# Minibinder interface with a Tse2 toxin domain protein

A proline flanked by asparagine and leucine marks a surface loop of the target, the Tse2 ADP-ribosyltransferase toxin domain-containing protein from Aspergillus ochraceoroseus. The starting design, an 82-residue minibinder, lays its fourth helix along this loop, with helices 2 and 5 also reaching the target. All structures and binding effects here are computed, and none has been tested experimentally.

Target sequence: MANQFRDKTWRYRNVFVYFPKELFRIDDGPRIQVKVKSRYRRSGRGIEILSDRYGYVRPKALNPLTYQFPNGLSVHPNTARQQTFIKNYSGEALHIYSIPAGTMLPEKLLLVHDAEDHYSIQPRRHMRLREFHDTLIELFRRSSKCFTQDEWLAAYPEPTDQDDLKSY

Starting design: MLRERIEKFKEEVIEKLKEFAKKGKGKEFFKYLSEKNLKKLAKKYGVEYDEEAKELFEEFLDELFAELAVEHPKEWIKIQAR

Predicted structure:
């Protein structure tokens, strides 16, 4: 089981059908890749969503009785933590996708604010993992701007959000 | 019809959400949706409550909570506060 926590780890969740602020997806490749735990990938850093034994995903962050983490595609605000991560990234293929504040999510998706500097784009209902992935790809194709590491740092020279500045 | 029963159940859950949100009793709202009450729902629709039925009701609740969070956001936020 990827997540055994229930009421004790479940946190106050804000849910959105639109982007309440500009948010960023950081990916190490030319396409959005949801990191899925499956029978072939049973461990590894950055698992983002779990599929069931039938290849389906559900909105697991919204039910405190059955809550599971990880539960969707991670996106982050432009905080000091994001600035540091992007500045220190040493790989060759970093892509940062910006989605503007006010962007509507497609009907199949929800956005959940589940930690100070963490948002999760989740399926809105039970659906096949491929359907979820294709919906994410279309969202980013339609609504995002893609930056390289250097382009992003030039466009966003300072943090514009303080979600993680209250870490103390 | 099954759809009509599901709609009436959703209406009941929405009223309970509003009631418990006003009282600040979020834990009681989730106890109302406990496994005991899920067993009642399964029996009401003629479904034996086994592991397969449990998965179906968890799927239903996951989706219902998503709907509640979207359509009744103020109440949804209130029942999560303690």
């Amino acid at each position: 089981m990827a997540n055994q926590f229930r009421d004790k780890t479940w946190r106050y969740r804000n849910v959105f059908v639109y982007f309440p602020k500009e948010l960023f997806r950081i990916d190490d490749g030319p396409r959005i890749q949801v990191k899925v735990k499956s029978r072939y990938r049973r461990s590894g850093r950055g698992i983002e969503i779990l599929s069931d034994r039938y290849g389906y995903v559900r909105p697991k962050a919204l039910n405190p009785l059955t809550y599971q983490f990880p539960n969707g595609l991670s996106v982050h605000p432009n905080t000091a933590r994001q600035q540091t991560f992007i500045k220190n990234y040493s790989g060759e293929a970093l892509h940062i996708y910006s989605i503007p504040a006010g962007t509507m999510l497609p009907e199949k998706l929800l956005l959940v604010h589940d930690a100070e500097d963490h948002y999760s784009i989740q399926p809105r209902r039970h659906m096949r993992l491929r359907e979820f992935h294709d919906t994410l790809i279309e969202l980013f194709r339609r609504s995002s701007k893609c930056f390289t590491q250097d382009e992003w740092l030039a466009a966003y020279p300072e943090p514009t959000d303080q979600d993680d500045l209250k870490s103390y | 019809m099954l759809r009509e029963r599901i709609e009436k159940f959703k209406e009941e859950v929405i009223e309970k959400l509003k009631e418990f949100a006003k009282k600040g009793k979020g834990k009681e709202f989730f106890k109302y949706l406990s496994e005991k009450n899920l067993k009642k729902l399964a029996k009401k629709y003629g479904v034996e409550y086994d592991e397969e039925a449990k998965e179906l009701f968890e799927e239903f609740l996951d989706e219902l909570f998503a709907e509640l969070a979207v359509e009744h956001p103020k109440e949804w936020i209130k029942i999560q506060a303690r």

Each candidate is built on and compared with the reference, the best design so far. Changes always refer to the binder, and target residues are labeled as such.

## The proline loop and its basic flank

The first candidate carries F30D in helix 2, where F30 rests against the loop proline, target P64. It ranks lower than the starting design. The aspartate makes no lasting contact, probably because a short, charged group cannot cover the nonpolar proline ring.

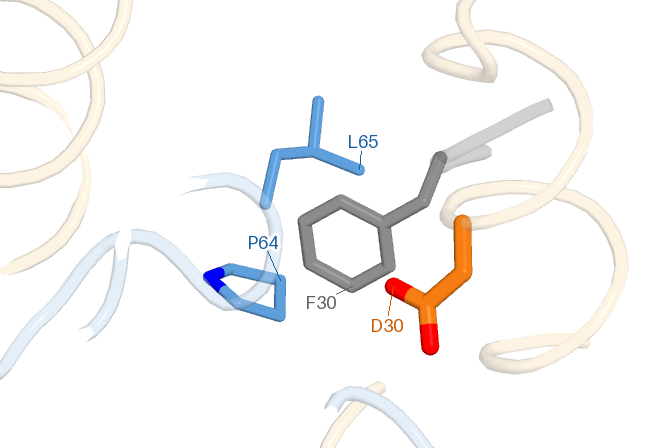
F30D is shown with the old side chain in gray, the new one in orange, and target P64 and L65 in blue. Each close-up shows one of several predicted models, with close polar atoms joined by dashes; the discussion ignores those that don't recur across predictions.

F30L comes paired with D62R. Binder F30 touches target P64, while D62 in helix 4 forms salt bridges with target R58 and K60, hydrogen-bonds to target N63 and T66, and lies against target P59. The pair is expected to reduce affinity greatly, and no reliable binding pose emerges. Arginine plausibly repels the basic residues that aspartate attracts, although the two changes are not separated.

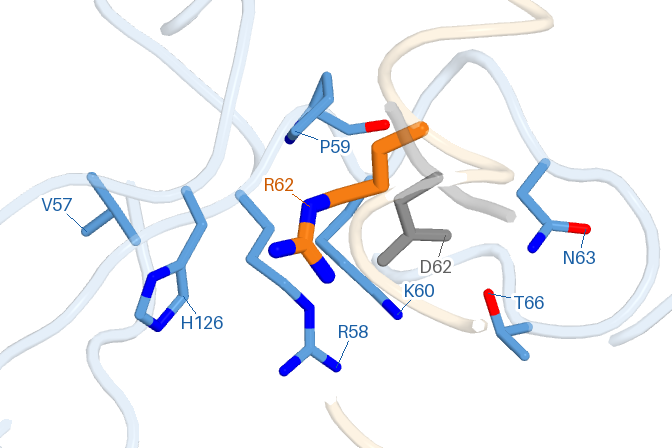
D62R is laid onto the reference pose near target R58, K60, N63 and T66.

E59D shortens a side chain that meets target R58 and H126, and the accompanying A66I enlarges one that sits on target P59. This candidate ranks far lower and cannot be placed with confidence. A branched isoleucine may crowd the helix off the loop, but the shorter acid could also contribute.

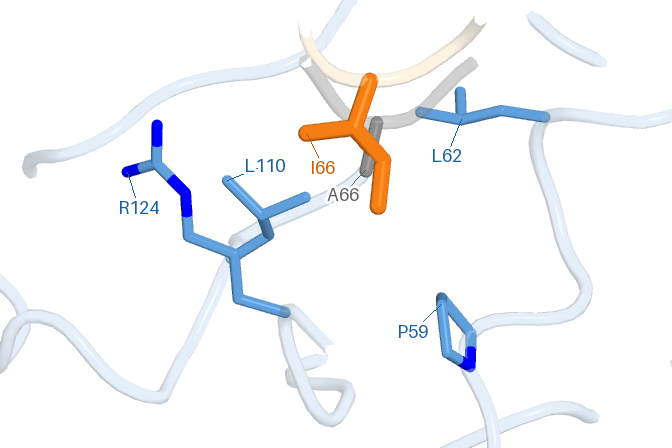
A66I is shown with target P59, L62, L110 and R124.

Binder E63 lies against target R125 and H126 and hydrogen-bonds to the histidine's backbone. Reversing its charge with E63K is expected to reduce affinity. The lysine finds no stable partner, perhaps because a positive charge is unwelcome beside target R125.

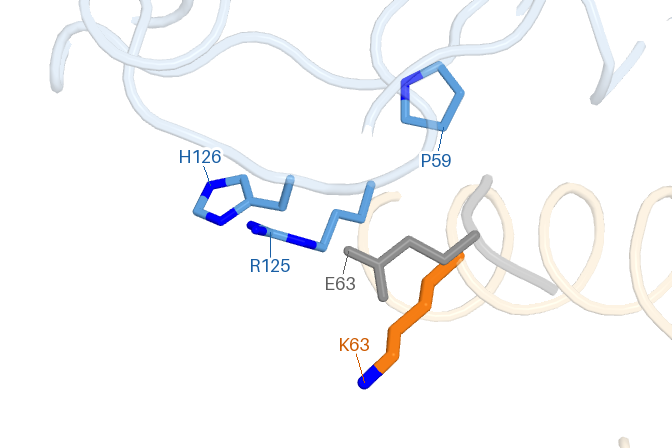
E63K is shown with target P59, R125 and H126.

E58N and A69L together alter the residues that touch target T66 and V15, respectively. The result ranks far lower, with no dependable pose. Leucine may be too large for the space alanine occupies, or the lost acid may matter near this basic surface.

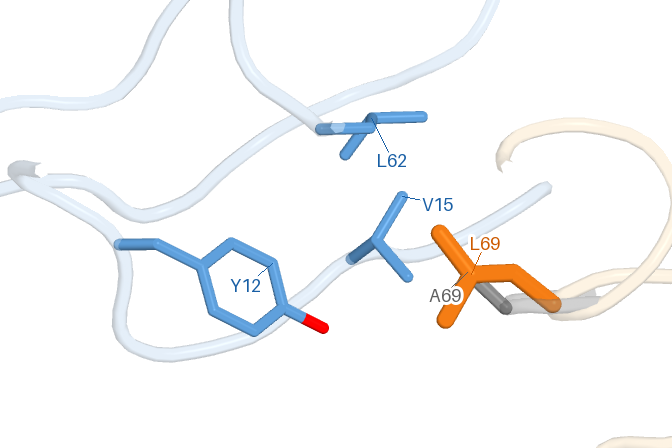
A69L is shown with target Y12, V15 and L62.

## Helix 5 and the aromatic patch

Q80F replaces a helix 5 glutamine that leans on target Y12. The ranking is essentially unchanged, and the starting design remains the reference. The new ring reaches target W10 and P64 while binder F65 loses touch with target L62, so gains and losses may cancel.

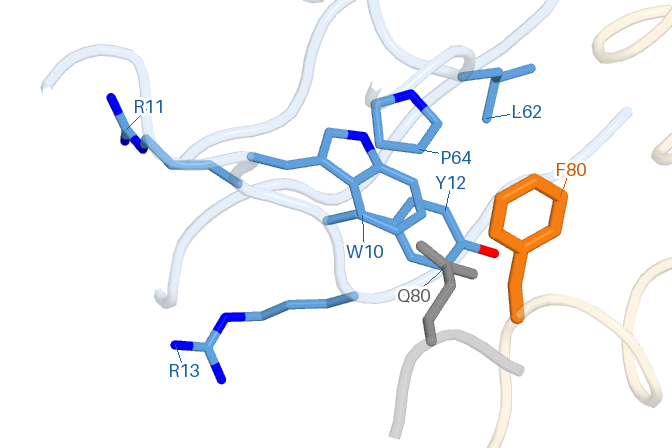
Q80F is shown with target W10, Y12, L62 and P64.

## The middle of helix 4

E63I removes the glutamate that contacts target R125 and bonds to the backbone of target H126. This candidate ranks about level with the reference and is not kept. Isoleucine only grazes target P59 and H126, which suggests that the hydrogen bond is dispensable and that the earlier lysine suffers from its charge.

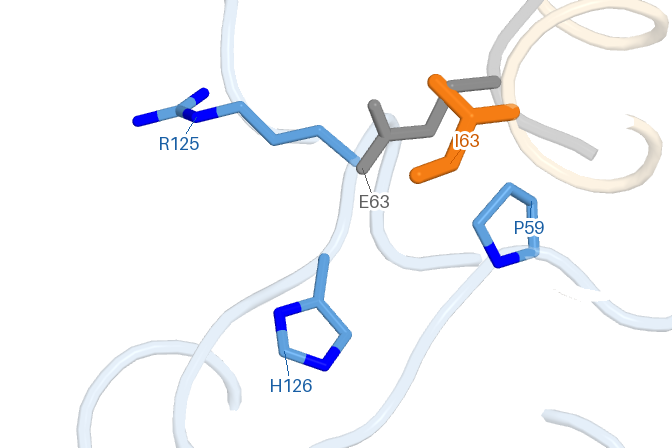
E63I is shown with target P59, R125 and H126.

The next candidate combines E55Q with D62F. Binder E55 only brushes target R58, whereas D62 makes salt bridges to target R58 and K60 and hydrogen bonds to target N63 and T66. Affinity is expected to fall sharply, and the binder has no convincing placement. Phenylalanine can make none of those polar interactions, so it is the likelier cause, though it is not tested alone.

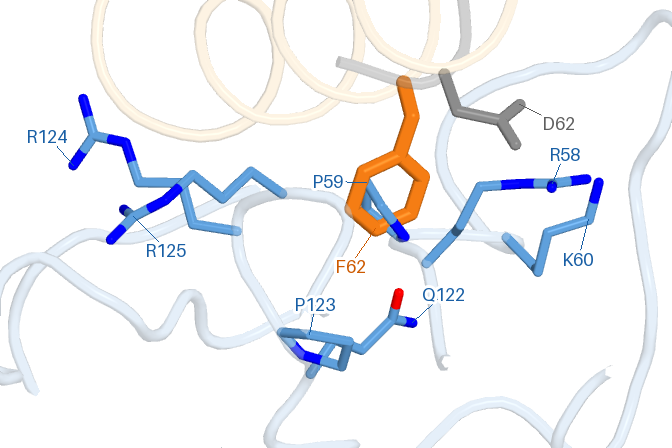
D62F is laid onto the reference pose near target R58, P59, K60 and R124.

E63P and F65M arrive together. Binder E63 contacts target R125 and H126, and F65 spreads across target L62, N63, P64 and L65. The candidate ranks higher and becomes the reference, carrying both changes forward. Its proline rests on target R125 and its methionine on target N63. Binder F30 now also reaches target W10, while binder E59 comes close to the like charge of target D52. A compact proline and a flexible methionine may let the helix settle better against the loop, but neither can be credited separately.

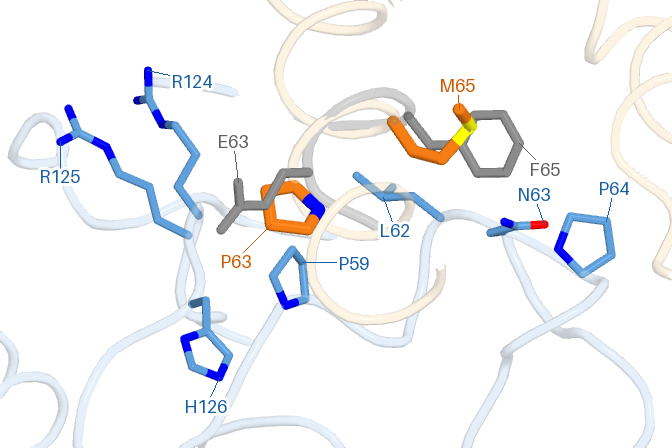
E63P and F65M are shown with target N63, P64, R125 and H126.

In this reference, binder E59 touches target H126 and sits near target D52. E59A is expected to enhance affinity greatly, and it is carried into the new reference. The alanine tucks against target R58. Binder F29 gains contact with target P64, and binder E58 gains a backbone hydrogen bond with target N63 and packing against target L65. Removing the acid probably relieves repulsion and allows a closer fit along the loop. The earlier E59D retains that charge.

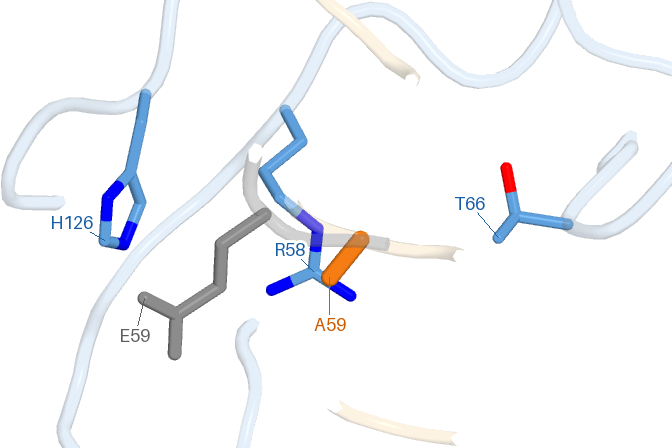
E59A is shown with target R58, T66 and H126.

## Around the loop tip

L61N replaces a leucine that only skims target N63 and L65. It ranks far lower, and no trustworthy pose is found. Such light contacts do not explain the loss. Leucine may instead support the binder's own fold, and asparagine is generally a poor helix former.

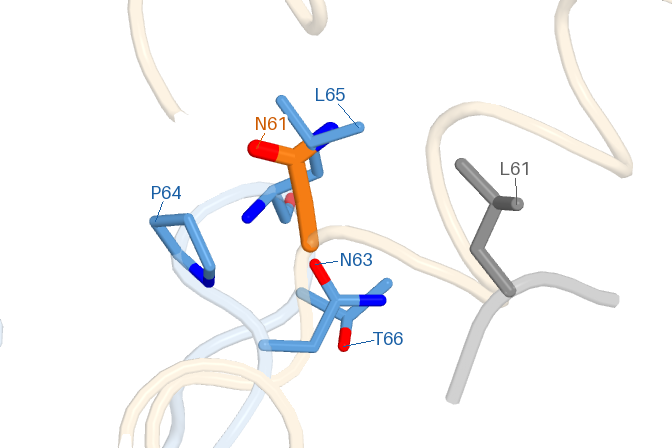
L61N is laid onto the reference pose near target N63, P64, L65 and T66.

Binder M65 covers target N63 and P64. Shortening it with M65S is expected to reduce affinity substantially. Serine keeps only the contact with target N63. Binder E58 trades its backbone hydrogen bond and its contact with target L65 for one with target T66, and binder L61 moves against target N63. A longer nonpolar side chain seems necessary to cover the proline.

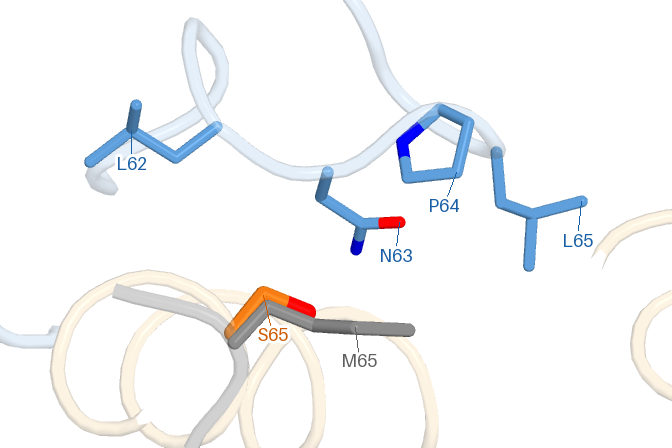
M65S is shown with target L62, N63, P64 and L65.

L61F and Q80F introduce aromatic rings where L61 lightly touches target N63 and L65 and where Q80 now lies along target W10, R11 and Y12. Together they rank far lower. The pose shifts, with F61 on target N63 and F80 on target W10. Binder E58 gains salt bridges to target R58 and K60 but loses its backbone hydrogen bond, while binder F29 leaves target P64 and binder F30 leaves target W10. The new salt bridges apparently do not compensate. Q80F alone is neutral in the starting design, which casts suspicion on L61F, but the differing background leaves this uncertain.

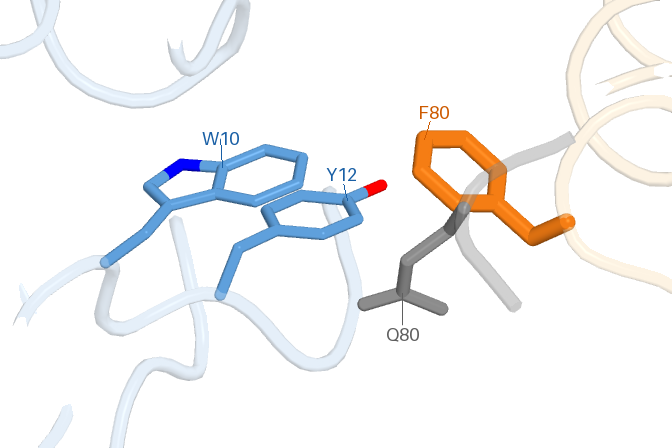
Q80F is shown with target W10 and Y12, with the reference binder laid onto the new pose.

## Helix 2 and the neighboring face of helix 4

F30M exchanges the ring that touches target W10 and P64 for a flexible chain. Predicted affinity is about the same, so the reference stays. Methionine keeps only the contact with target P64. Set beside F30D, this suggests that nonpolar cover for the proline matters more than aromaticity at this position.

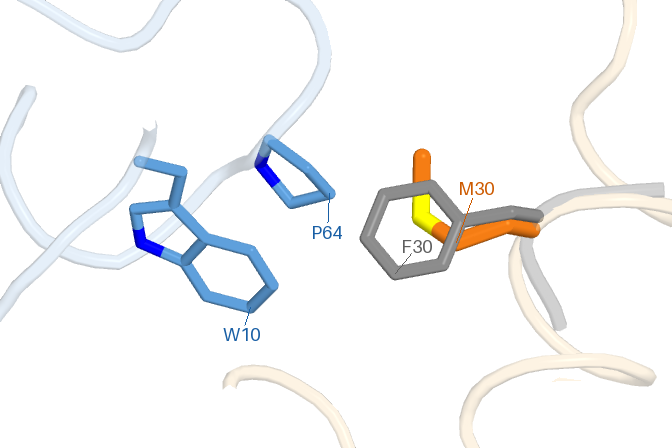
F30M is shown with target W10 and P64.

D62Q is combined with A66Y. In the reference, D62 hydrogen-bonds to target N63 and T66 and lies against target R58 and P59, while A66 also sits on target P59. The candidate ranks far lower and lacks a well-defined pose. Glutamine's extra length and missing charge could disturb the polar network, and tyrosine may simply not fit. Either could be responsible.

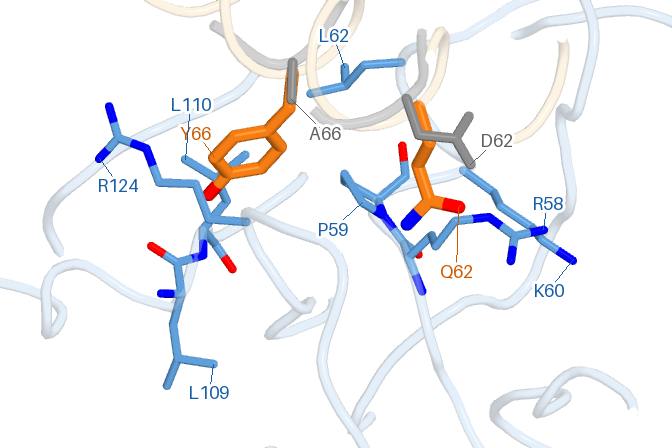
D62Q and A66Y are laid onto the reference pose near target R58, P59, K60 and L110.

Binder F29 also lies against target P64. With F29I, the design ranks lower. Isoleucine holds no consistent contact, and binder E58 again slips from target N63 and L65 toward target T66. The shorter, branched side chain probably cannot reach the proline.

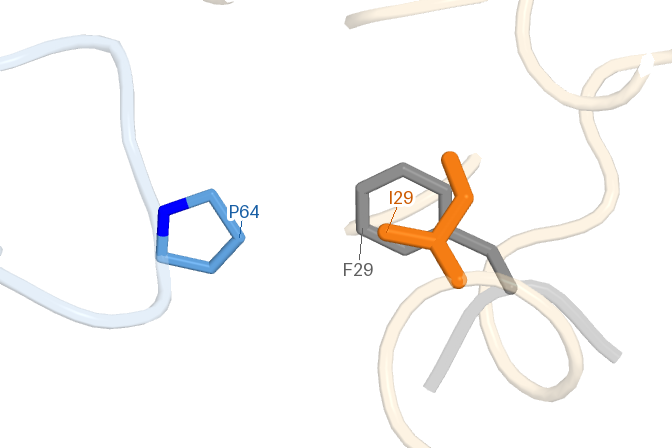
F29I is shown with target P64.

P63F and M65F replace the proline on target R125 and the methionine on target N63 and P64. They are expected to reduce affinity by a wide margin. In a shifted pose, F63 touches target R58, P59 and R124 through H126, and F65 meets target L62, N63 and L65. Helix 4 gains other contacts too, but in helix 2, F29, F30 and L33 lose target P64, W10 and L65, respectively. The combined bulk may tilt helix 2 away, at a cost the added contacts do not repay.

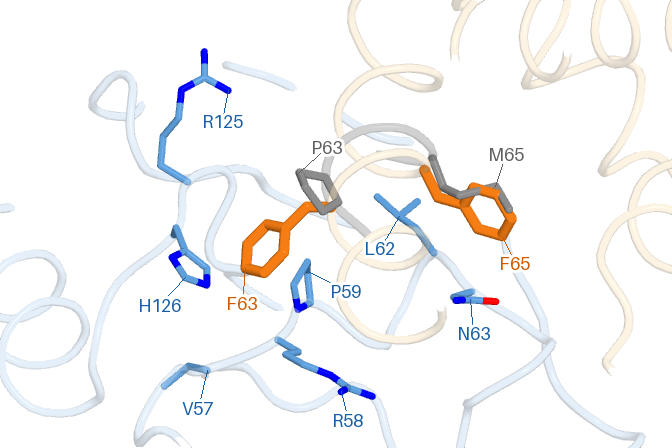
P63F and M65F are shown with target R58, P59, L62, N63, R125 and H126.

M65N puts a short amide where methionine spans target N63 and P64. It ranks far below the reference, and its placement on the target is unresolved. As with serine, a small polar group seems a poor substitute for nonpolar packing here.

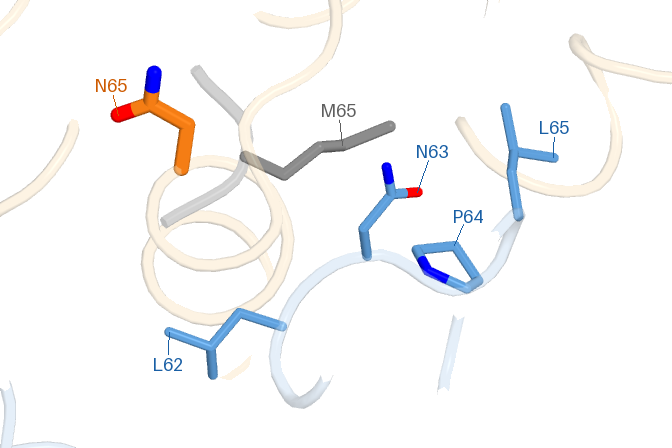
M65N is laid onto the reference pose near target L62, N63, P64 and L65.

## The whole interface

The best design carries E59A, E63P and F65M. It ranks far higher than the start, and its interface is predicted with confidence.

Final design: MLRERIEKFKEEVIEKLKEFAKKGKGKEFFKYLSEKNLKKLAKKYGVEYDEEAKELFEAFLDPLMAELAVEHPKEWIKIQAR

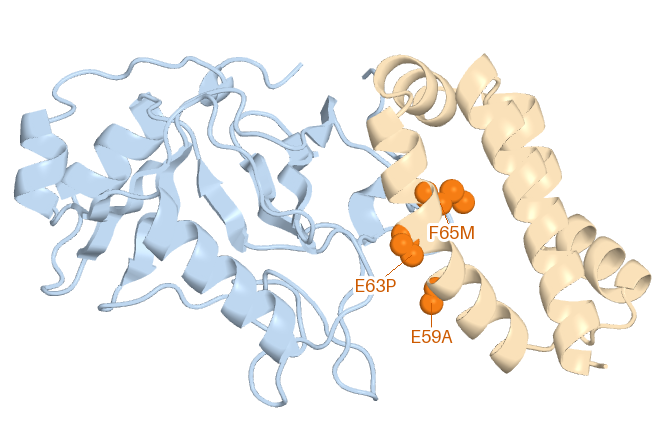
The final complex shows the target in pale blue and the binder in pale orange, with the side chains changed by E59A, E63P and F65M as orange spheres.

The predictions favor a polar anchor surrounded by close nonpolar packing. Binder D62 hydrogen-bonds to target N63 and T66, supported by the backbone hydrogen bond between binder E58 and target N63. Target P64 is best covered by phenylalanine at binder position 29, phenylalanine or methionine at 30, and methionine at 65, a choice favored in combination with proline at 63. Position 59 favors a small, neutral alanine over glutamate near target D52. In helix 5, W76, I77, I79 and Q80 cover the patch around target W10 and Y12, and in helix 4, E67 pairs with target R124. Of these binder residues, only Q80 is varied.

The predictions disfavor an acid at binder position 30, isoleucine at 29, asparagine at 61, lysine at 63 and short polar residues at 65. Every candidate that replaces D62 or enlarges A66 or A69 ranks far lower, although that evidence comes from paired changes. Added aromatic bulk is also best avoided where it wins local contacts at the expense of helix 2's modeled hold on target P64 and W10.